# Design review: a minibinder for glycyl-tRNA synthetase subunit alpha

The target is the alpha subunit of a Pseudomonadota glycyl-tRNA synthetase, or possibly one domain of it: MNYWLVGATRGGEEEILDSFIEKGYWYCWDSKDYKPNPEGFSGGNSIIRQQNSFRKIKKGDRIAVKRLQGQGSKMMDILAIGIARTDADENEWRVYIDWIAISPNLLEKDEFKKLDKLPNIVFPSTREIEIGECRASIHGPYKLEENKEWIPKVFFI

The starting binder has 73 residues: MTPVEKAKELTELILKAFKKDLMENLDKLEKHQKEGASKKKKKKVLYQIEDDVFDFKENIKMVVEQLIEALEQ

The site centers on a target loop, Pro38 to Gly43, and the following helix, which begins at Gly44 and presents Asn45, Ile48 and Arg49. Target Gln71, Glu133 and Arg135 extend this largely polar surface. The binder's first helix meets the loop and the start of the target helix, while its second runs past Arg49 and Arg135.

All structures and binding changes here are computational predictions, not experimental observations. Mutations are always in the binder, and each variant is built on and compared with the current lead.

## 1. L13V

Leu13, in the binder's first helix, rests against target Glu39 and Ile48. The variant ranks higher and becomes the current lead. Val13 keeps only the Glu39 contact, while binder Phe18, Asp21 and Asp52 gain contacts with target Asn45, and packing on target Gly44 and Gln71 is lost. The smaller side chain may let the binder settle differently around Asn45.

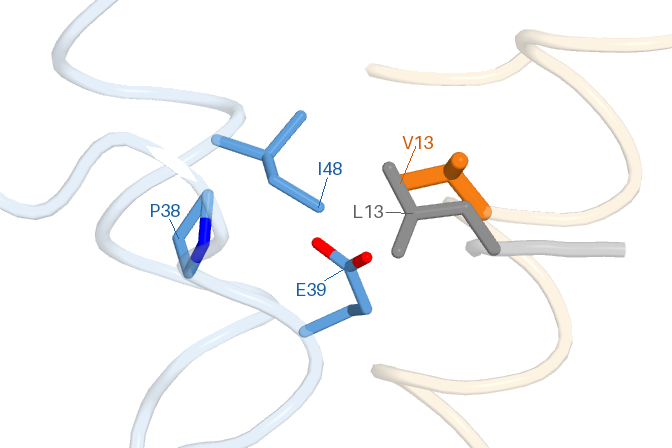
L13V is shown with the old side chain in gray, the new one in orange, and target Pro38, Glu39 and Ile48 in blue. The close-ups each come from a single predicted structure, whose polar contacts are dashed; the text goes by what most predictions agree on, which may be fewer bonds.

## 2. F18Q/K20F/K44Q/D55Y

Binder Phe18 touches target Asn45, Lys20 meets target Gly40 and Phe41, and Lys44 grazes target Gln71. Binder Asp55 hydrogen-bonds to target Ser46 and pairs with Arg49. The predicted loss is large, with no reliable pose. Replacing a salt bridge with a bulky neutral ring is one plausible cause.

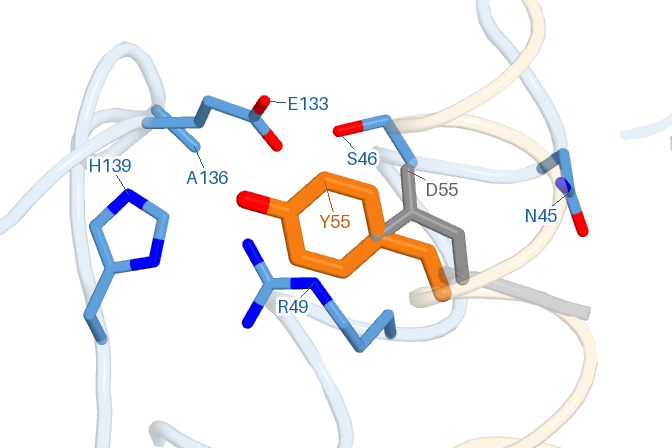
D55Y is overlaid on the lead's pose near target Asn45, Ser46 and Arg49.

## 3. A17N/D21L/K39N/F54E

Binder Ala17 touches target Glu39 and Asn45, and Asp21 hydrogen-bonds to the target backbone from Gly43 to Asn45. Binder Phe54 lies against target Arg49, while Lys39 has no stable partner. The variant ranks far lower and cannot be placed with confidence. Leucine cannot make Asp21's bonds, though the other mutations may contribute.

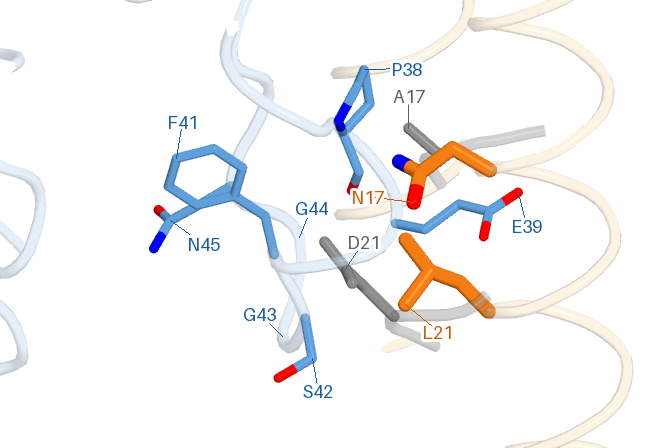
D21L and A17N appear with target Glu39 and Phe41 through Asn45.

## 4. I14V/K20N/D21L/N59D

Binder Ile14 grazes target Ile48, while Lys20 and Asp21 engage the target loop. Binder Asn59 hydrogen-bonds to target Asn45 and to the backbone there and at Arg49. The set is predicted to weaken binding sharply, leaving the pose unresolved. Disturbing hydrogen bonds from both binder helices may be responsible.

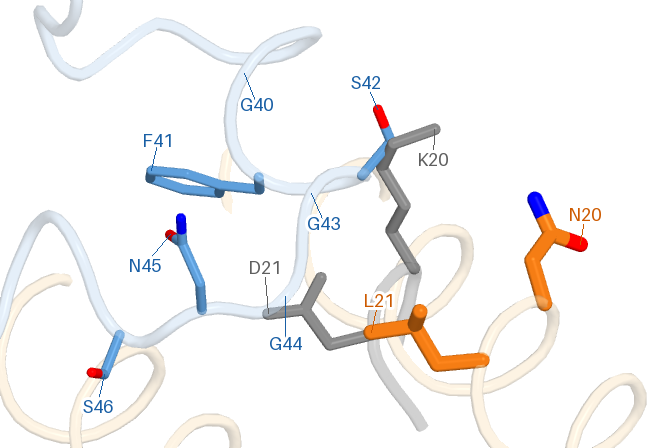
D21L and K20N are drawn beside target Gly40 through Ser46.

## 5. K20T/D21H

Binder Lys20 leans on target Gly40 and Phe41, and Asp21 bonds to the backbone where the target helix begins. The pair is computed to be strongly unfavorable, with no dependable pose. Histidine is probably a poor substitute for a compact carboxylate here, although K20T clouds the attribution.

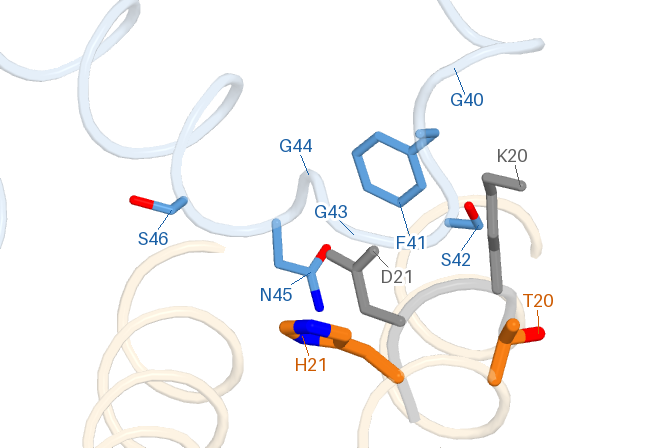
D21H and K20T are shown with target Gly40 through Ser46.

## 6. I14E/E24W

Binder Ile14 lies at the edge of target Ile48, and Glu24 hydrogen-bonds to target Ser42. A large predicted loss follows, and the binder's placement is uncertain. A charge near hydrophobic Ile48 or a bulky indole against the loop could be the obstacle.

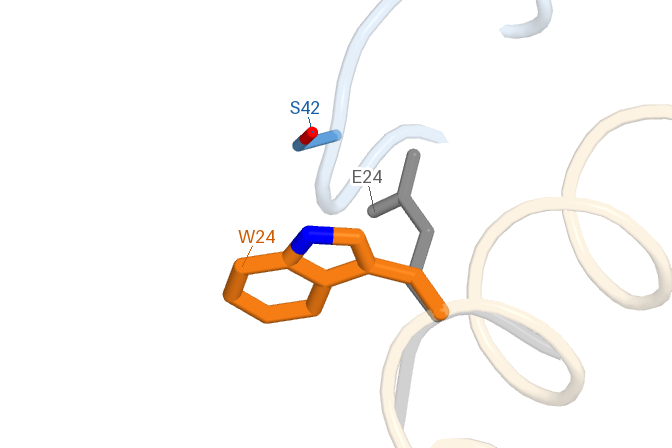
E24W is overlaid on the lead's pose beside target Ser42.

## 7. D21L

Binder Asp21 hydrogen-bonds to the backbone of target Gly43, Gly44 and Asn45. This mutation alone ranks far lower and yields no trustworthy pose. The first turn of a helix exposes backbone NH groups and a partial positive charge, so aspartate likely caps it as leucine cannot. That loss could suffice to explain variants 3 and 4.

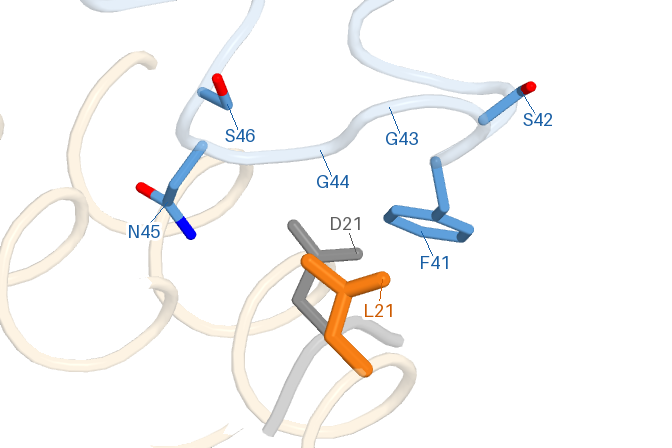
D21L is drawn with target Phe41 through Ser46.

## 8. A17G/N59D

Binder Ala17 contacts target Glu39 and Asn45, while Asn59 bonds to target Asn45 and Arg49. Binding is predicted to weaken greatly, and no clear pose emerges. Aspartate lacks the amide NH2 that can donate to a backbone carbonyl, and glycine may loosen the binder helix; either could matter.

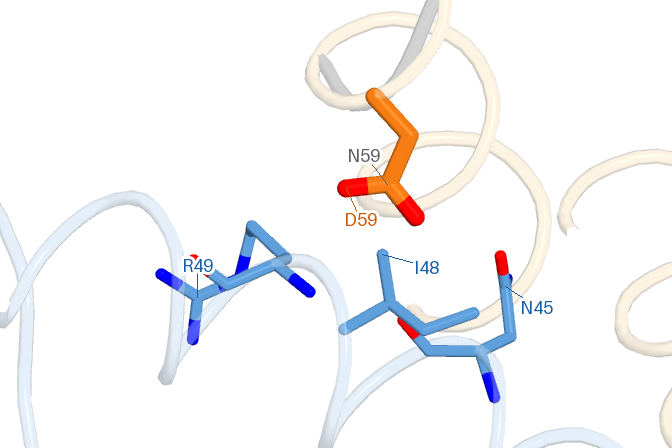
N59D is placed on the lead's pose beside target Asn45, Ile48 and Arg49.

## 9. D21E/N59I

Binder Asp21 and Asn59 both hydrogen-bond to the target backbone, converging on Asn45. The variant ranks far lower, without a settled pose. Glutamate keeps the charge but may overreach, while isoleucine's side chain cannot hydrogen-bond at all.

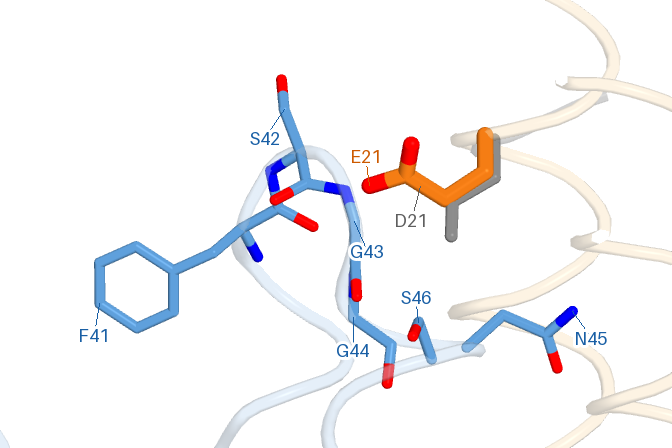
D21E is overlaid on the lead's pose with target Phe41 through Ser46.

## 10. V13L/D52N/F56A/N59D

Binder Val13 touches target Glu39. The binder's Asn59 and Asp52 backbone bond to target Asn45, which Phe56 only brushes. The combination is computed to be very unfavorable, with no reliable placement. N59D is again a suspect, though it is not isolated.

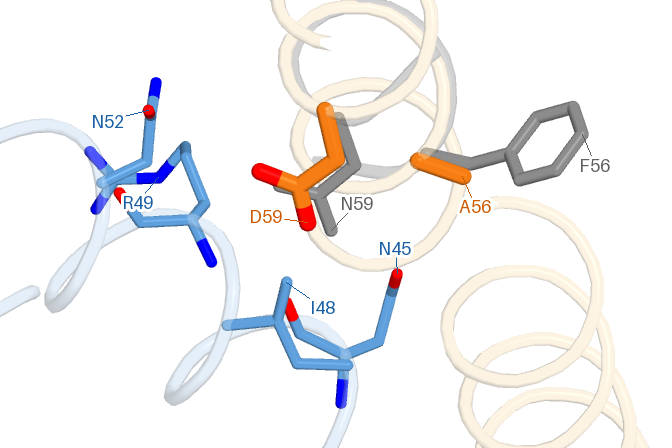
N59D and F56A are laid onto the lead's pose near target Asn45, Ile48, Arg49 and Asn52.

## 11. Y47Q

Tyr47, in the binder's second helix, lies against target Arg135. The variant ranks about level and is not carried forward. Gln47 contacts the same arginine, suggesting that an aromatic ring is dispensable here.

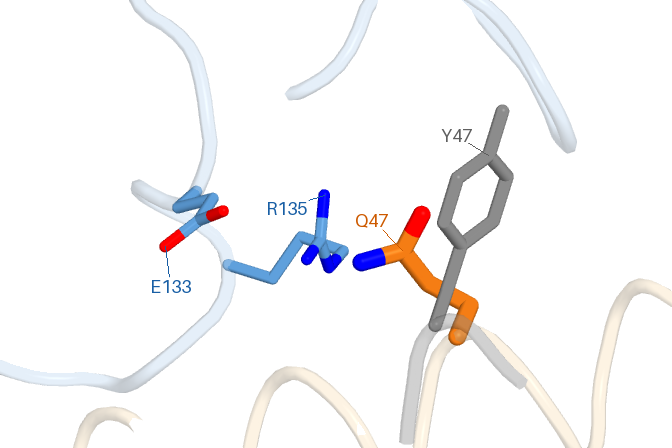
Y47Q appears beside target Glu133 and Arg135.

## 12. I14V/K44N

Binder Ile14 and Lys44 make only glancing contact with target Ile48 and Gln71, respectively. The result is a predicted gain, and both mutations join L13V in the current lead. Val14 has no persistent partner, while Asn44 settles against target Gln71. The shorter amide may fit there more readily, but the two effects cannot be separated.

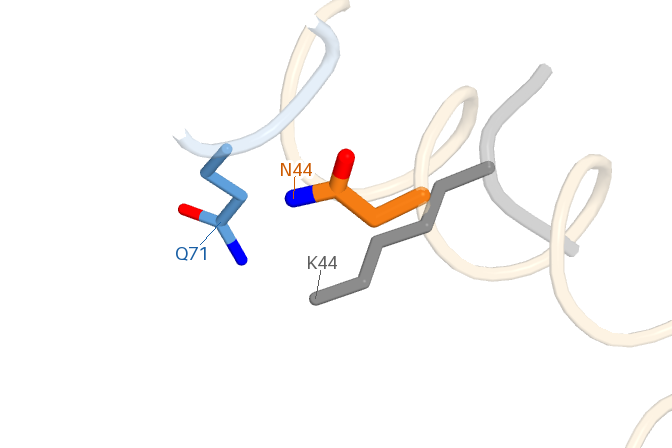
K44N is drawn with target Gln71.

## 13. V13Y/A17Y/N44H/F54K

Binder Val13 and Ala17 touch target Glu39, with Ala17 also reaching Asn45. Binder Asn44 meets target Gln71, and Phe54 now just skims target Arg49, Glu133 and His139. The variant ranks far lower.

Binder Tyr13 bonds to the backbone of target Phe41 and Ser42, Tyr17 meets target Gly44, and His44 bonds to target Arg135. Binder Lys54 makes little contact, and Lys16, Phe18 and Lys20 lose packing. Two large rings may crowd the loop, or Lys54 may be repelled by target Arg49; the contacts alone do not explain so large a loss.

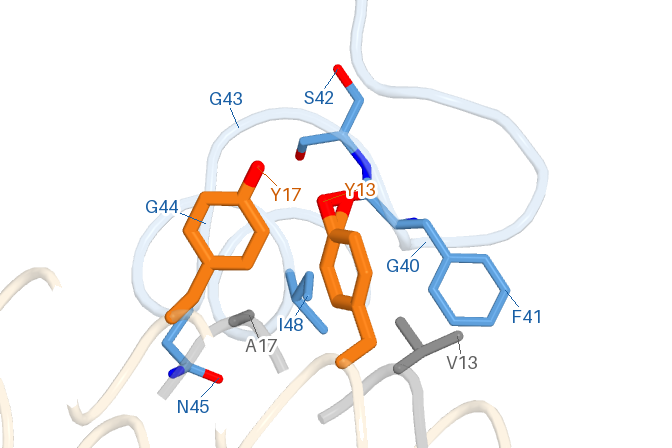
V13Y and A17Y are shown with target Gly40 through Asn45 and Ile48.

## 14. A17L

Binder Ala17 sits against target Glu39 and Asn45. Predicted binding is essentially unchanged, so the current lead stays. Leu17 touches target Glu39 and Gly44, the binder's Val14 backbone bonds to target Asn45, and Phe54 regains target Arg49. Binder Lys16, Phe18 and Lys20 lose packing, which may offset these additions.

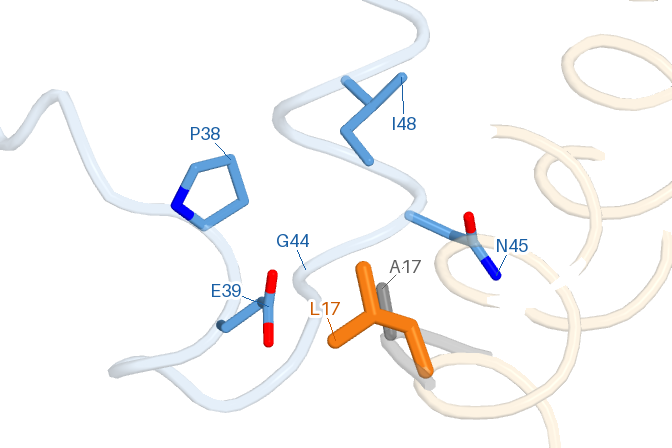
A17L appears among target Glu39, Gly44, Asn45 and Ile48.

## 15. D52K/F56H

Binder Asp52 bonds through its backbone to target Asn45, which Phe56 touches lightly. The predicted loss is severe, and the pose is uncertain. Lysine could keep a backbone bond, so the contacts offer no direct explanation. Charge reversal near the target's arginines or disturbed packing within the binder might contribute.

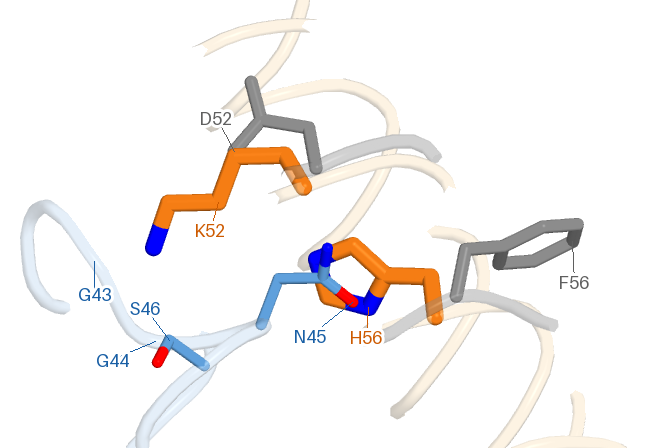
D52K and F56H are overlaid on the lead's pose near target Gly43 through Ser46.

## 16. K42I

Lys42, in the binder's second helix, has no lasting target contact. The mutation is computed to be about neutral and is not retained. Ile42 also lacks a partner, consistent with a position outside the interface.

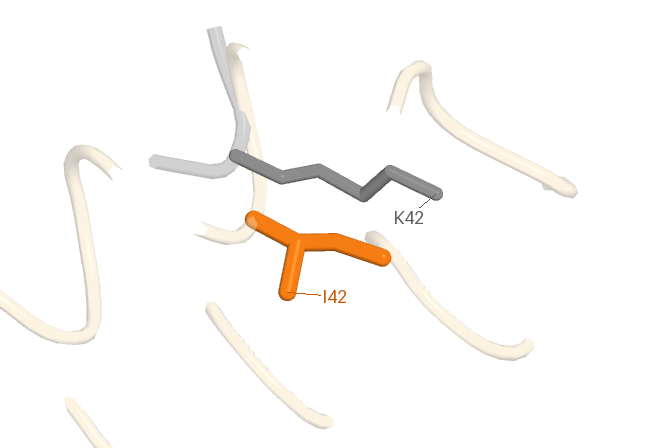
K42I is shown with no target residue close enough to draw.

## 17. D27E/F56A/E58L/N59D

Binder Asp27 has no regular target partner, and Phe56 brushes target Asn45. Binder Glu58 lies against target Arg49, while Asn59 bonds to the target helix. The set is predicted to weaken binding greatly, with no credible pose. Losing Asn59's donor group or the negative charge beside Arg49 could account for it.

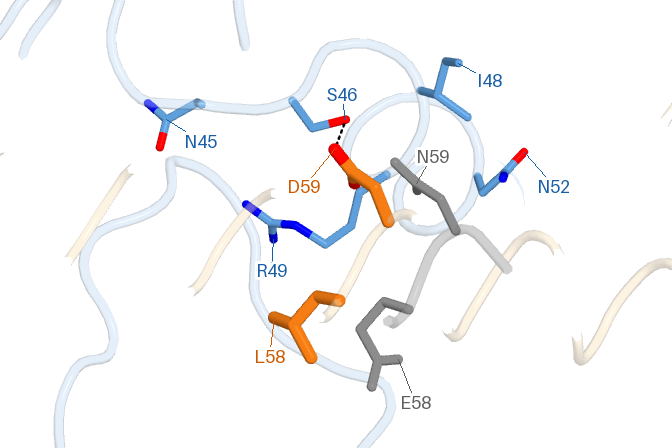
N59D and E58L appear with target Asn45, Ile48, Arg49 and Asn52.

## 18. K20N/D21L/A37S/F56A

Binder Lys20 and Asp21 engage the target loop, and Phe56 grazes target Asn45. Ala37, in the binder's connecting loop, makes no consistent contact. The variant ranks far lower and has no well-defined pose. D21L is the likeliest cause, given its effect alone.

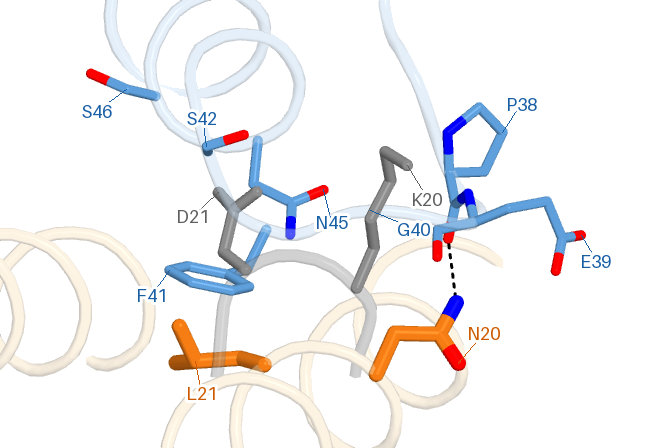
D21L and K20N are drawn with target Pro38 through Ser42, Asn45 and Ser46.

## 19. V13L/A17L/E24H/N44K

Binder Val13 touches target Glu39, Ala17 meets target Glu39 and Asn45, Glu24 bonds to target Ser42, and Asn44 rests on target Gln71. The variant is computed to be favorable and becomes the current lead.

Binder Leu13 regains target Ile48, Leu17 covers target Gly44, His24 has no stable partner, and Lys44 and Lys40 both reach target Gln71. The binder's Val14 backbone bonds to target Asn45 and Asp21 adds contact with target Ser42, while binder Lys16, Phe18 and Lys20 lose packing. Since A17L alone is neutral and two mutations undo earlier ones, the gain may depend on the combination or on E24H, which is never isolated.

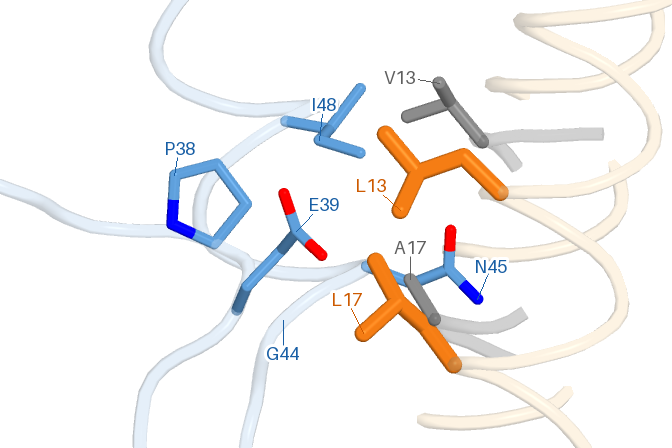
A17L and V13L are shown with target Glu39, Gly44, Asn45 and Ile48.

## The final design and what the target favors

Variant 19 is the best overall and ranks far higher than the start, with a confidently predicted interface. Its net mutations are I14V/A17L/E24H.

Final sequence: MTPVEKAKELTELVLKLFKKDLMHNLDKLEKHQKEGASKKKKKKVLYQIEDDVFDFKENIKMVVEQLIEALEQ

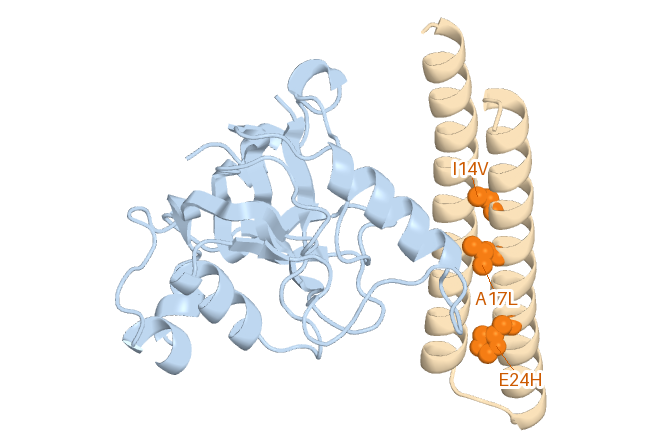
The final complex shows the target in pale blue, the binder in pale orange, and side chains that differ from the start as orange spheres.

The predictions favor a binder that hydrogen-bonds to the backbone at the start of the target helix. Binder Asp21 has the clearest support, as a short carboxylate facing target Gly43 and Gly44. Binder Asn59 appears to supply a complementary amide at target Asn45 and Arg49: every variant replacing it ranks far lower, although all carry other mutations.

The favored design also pairs binder Asp55 with target Arg49, and binder Glu50 and Asp51 with target Arg135. Binder Phe54 and Glu58 flank target Arg49, and Met62 covers target Ile48 and Asn52. None of these is tested alone. Small to medium aliphatic side chains suit binder positions 13, 14 and 17, with the best size apparently depending on their neighbors, while positions 24, 42, 44 and 47 allow some variation.

The predictions argue against replacing binder Asp21 or Asn59. More tentatively, they disfavor paired tyrosines at binder positions 13 and 17, a charge at 14, tryptophan at 24, and removing the acids at 52, 55 and 58.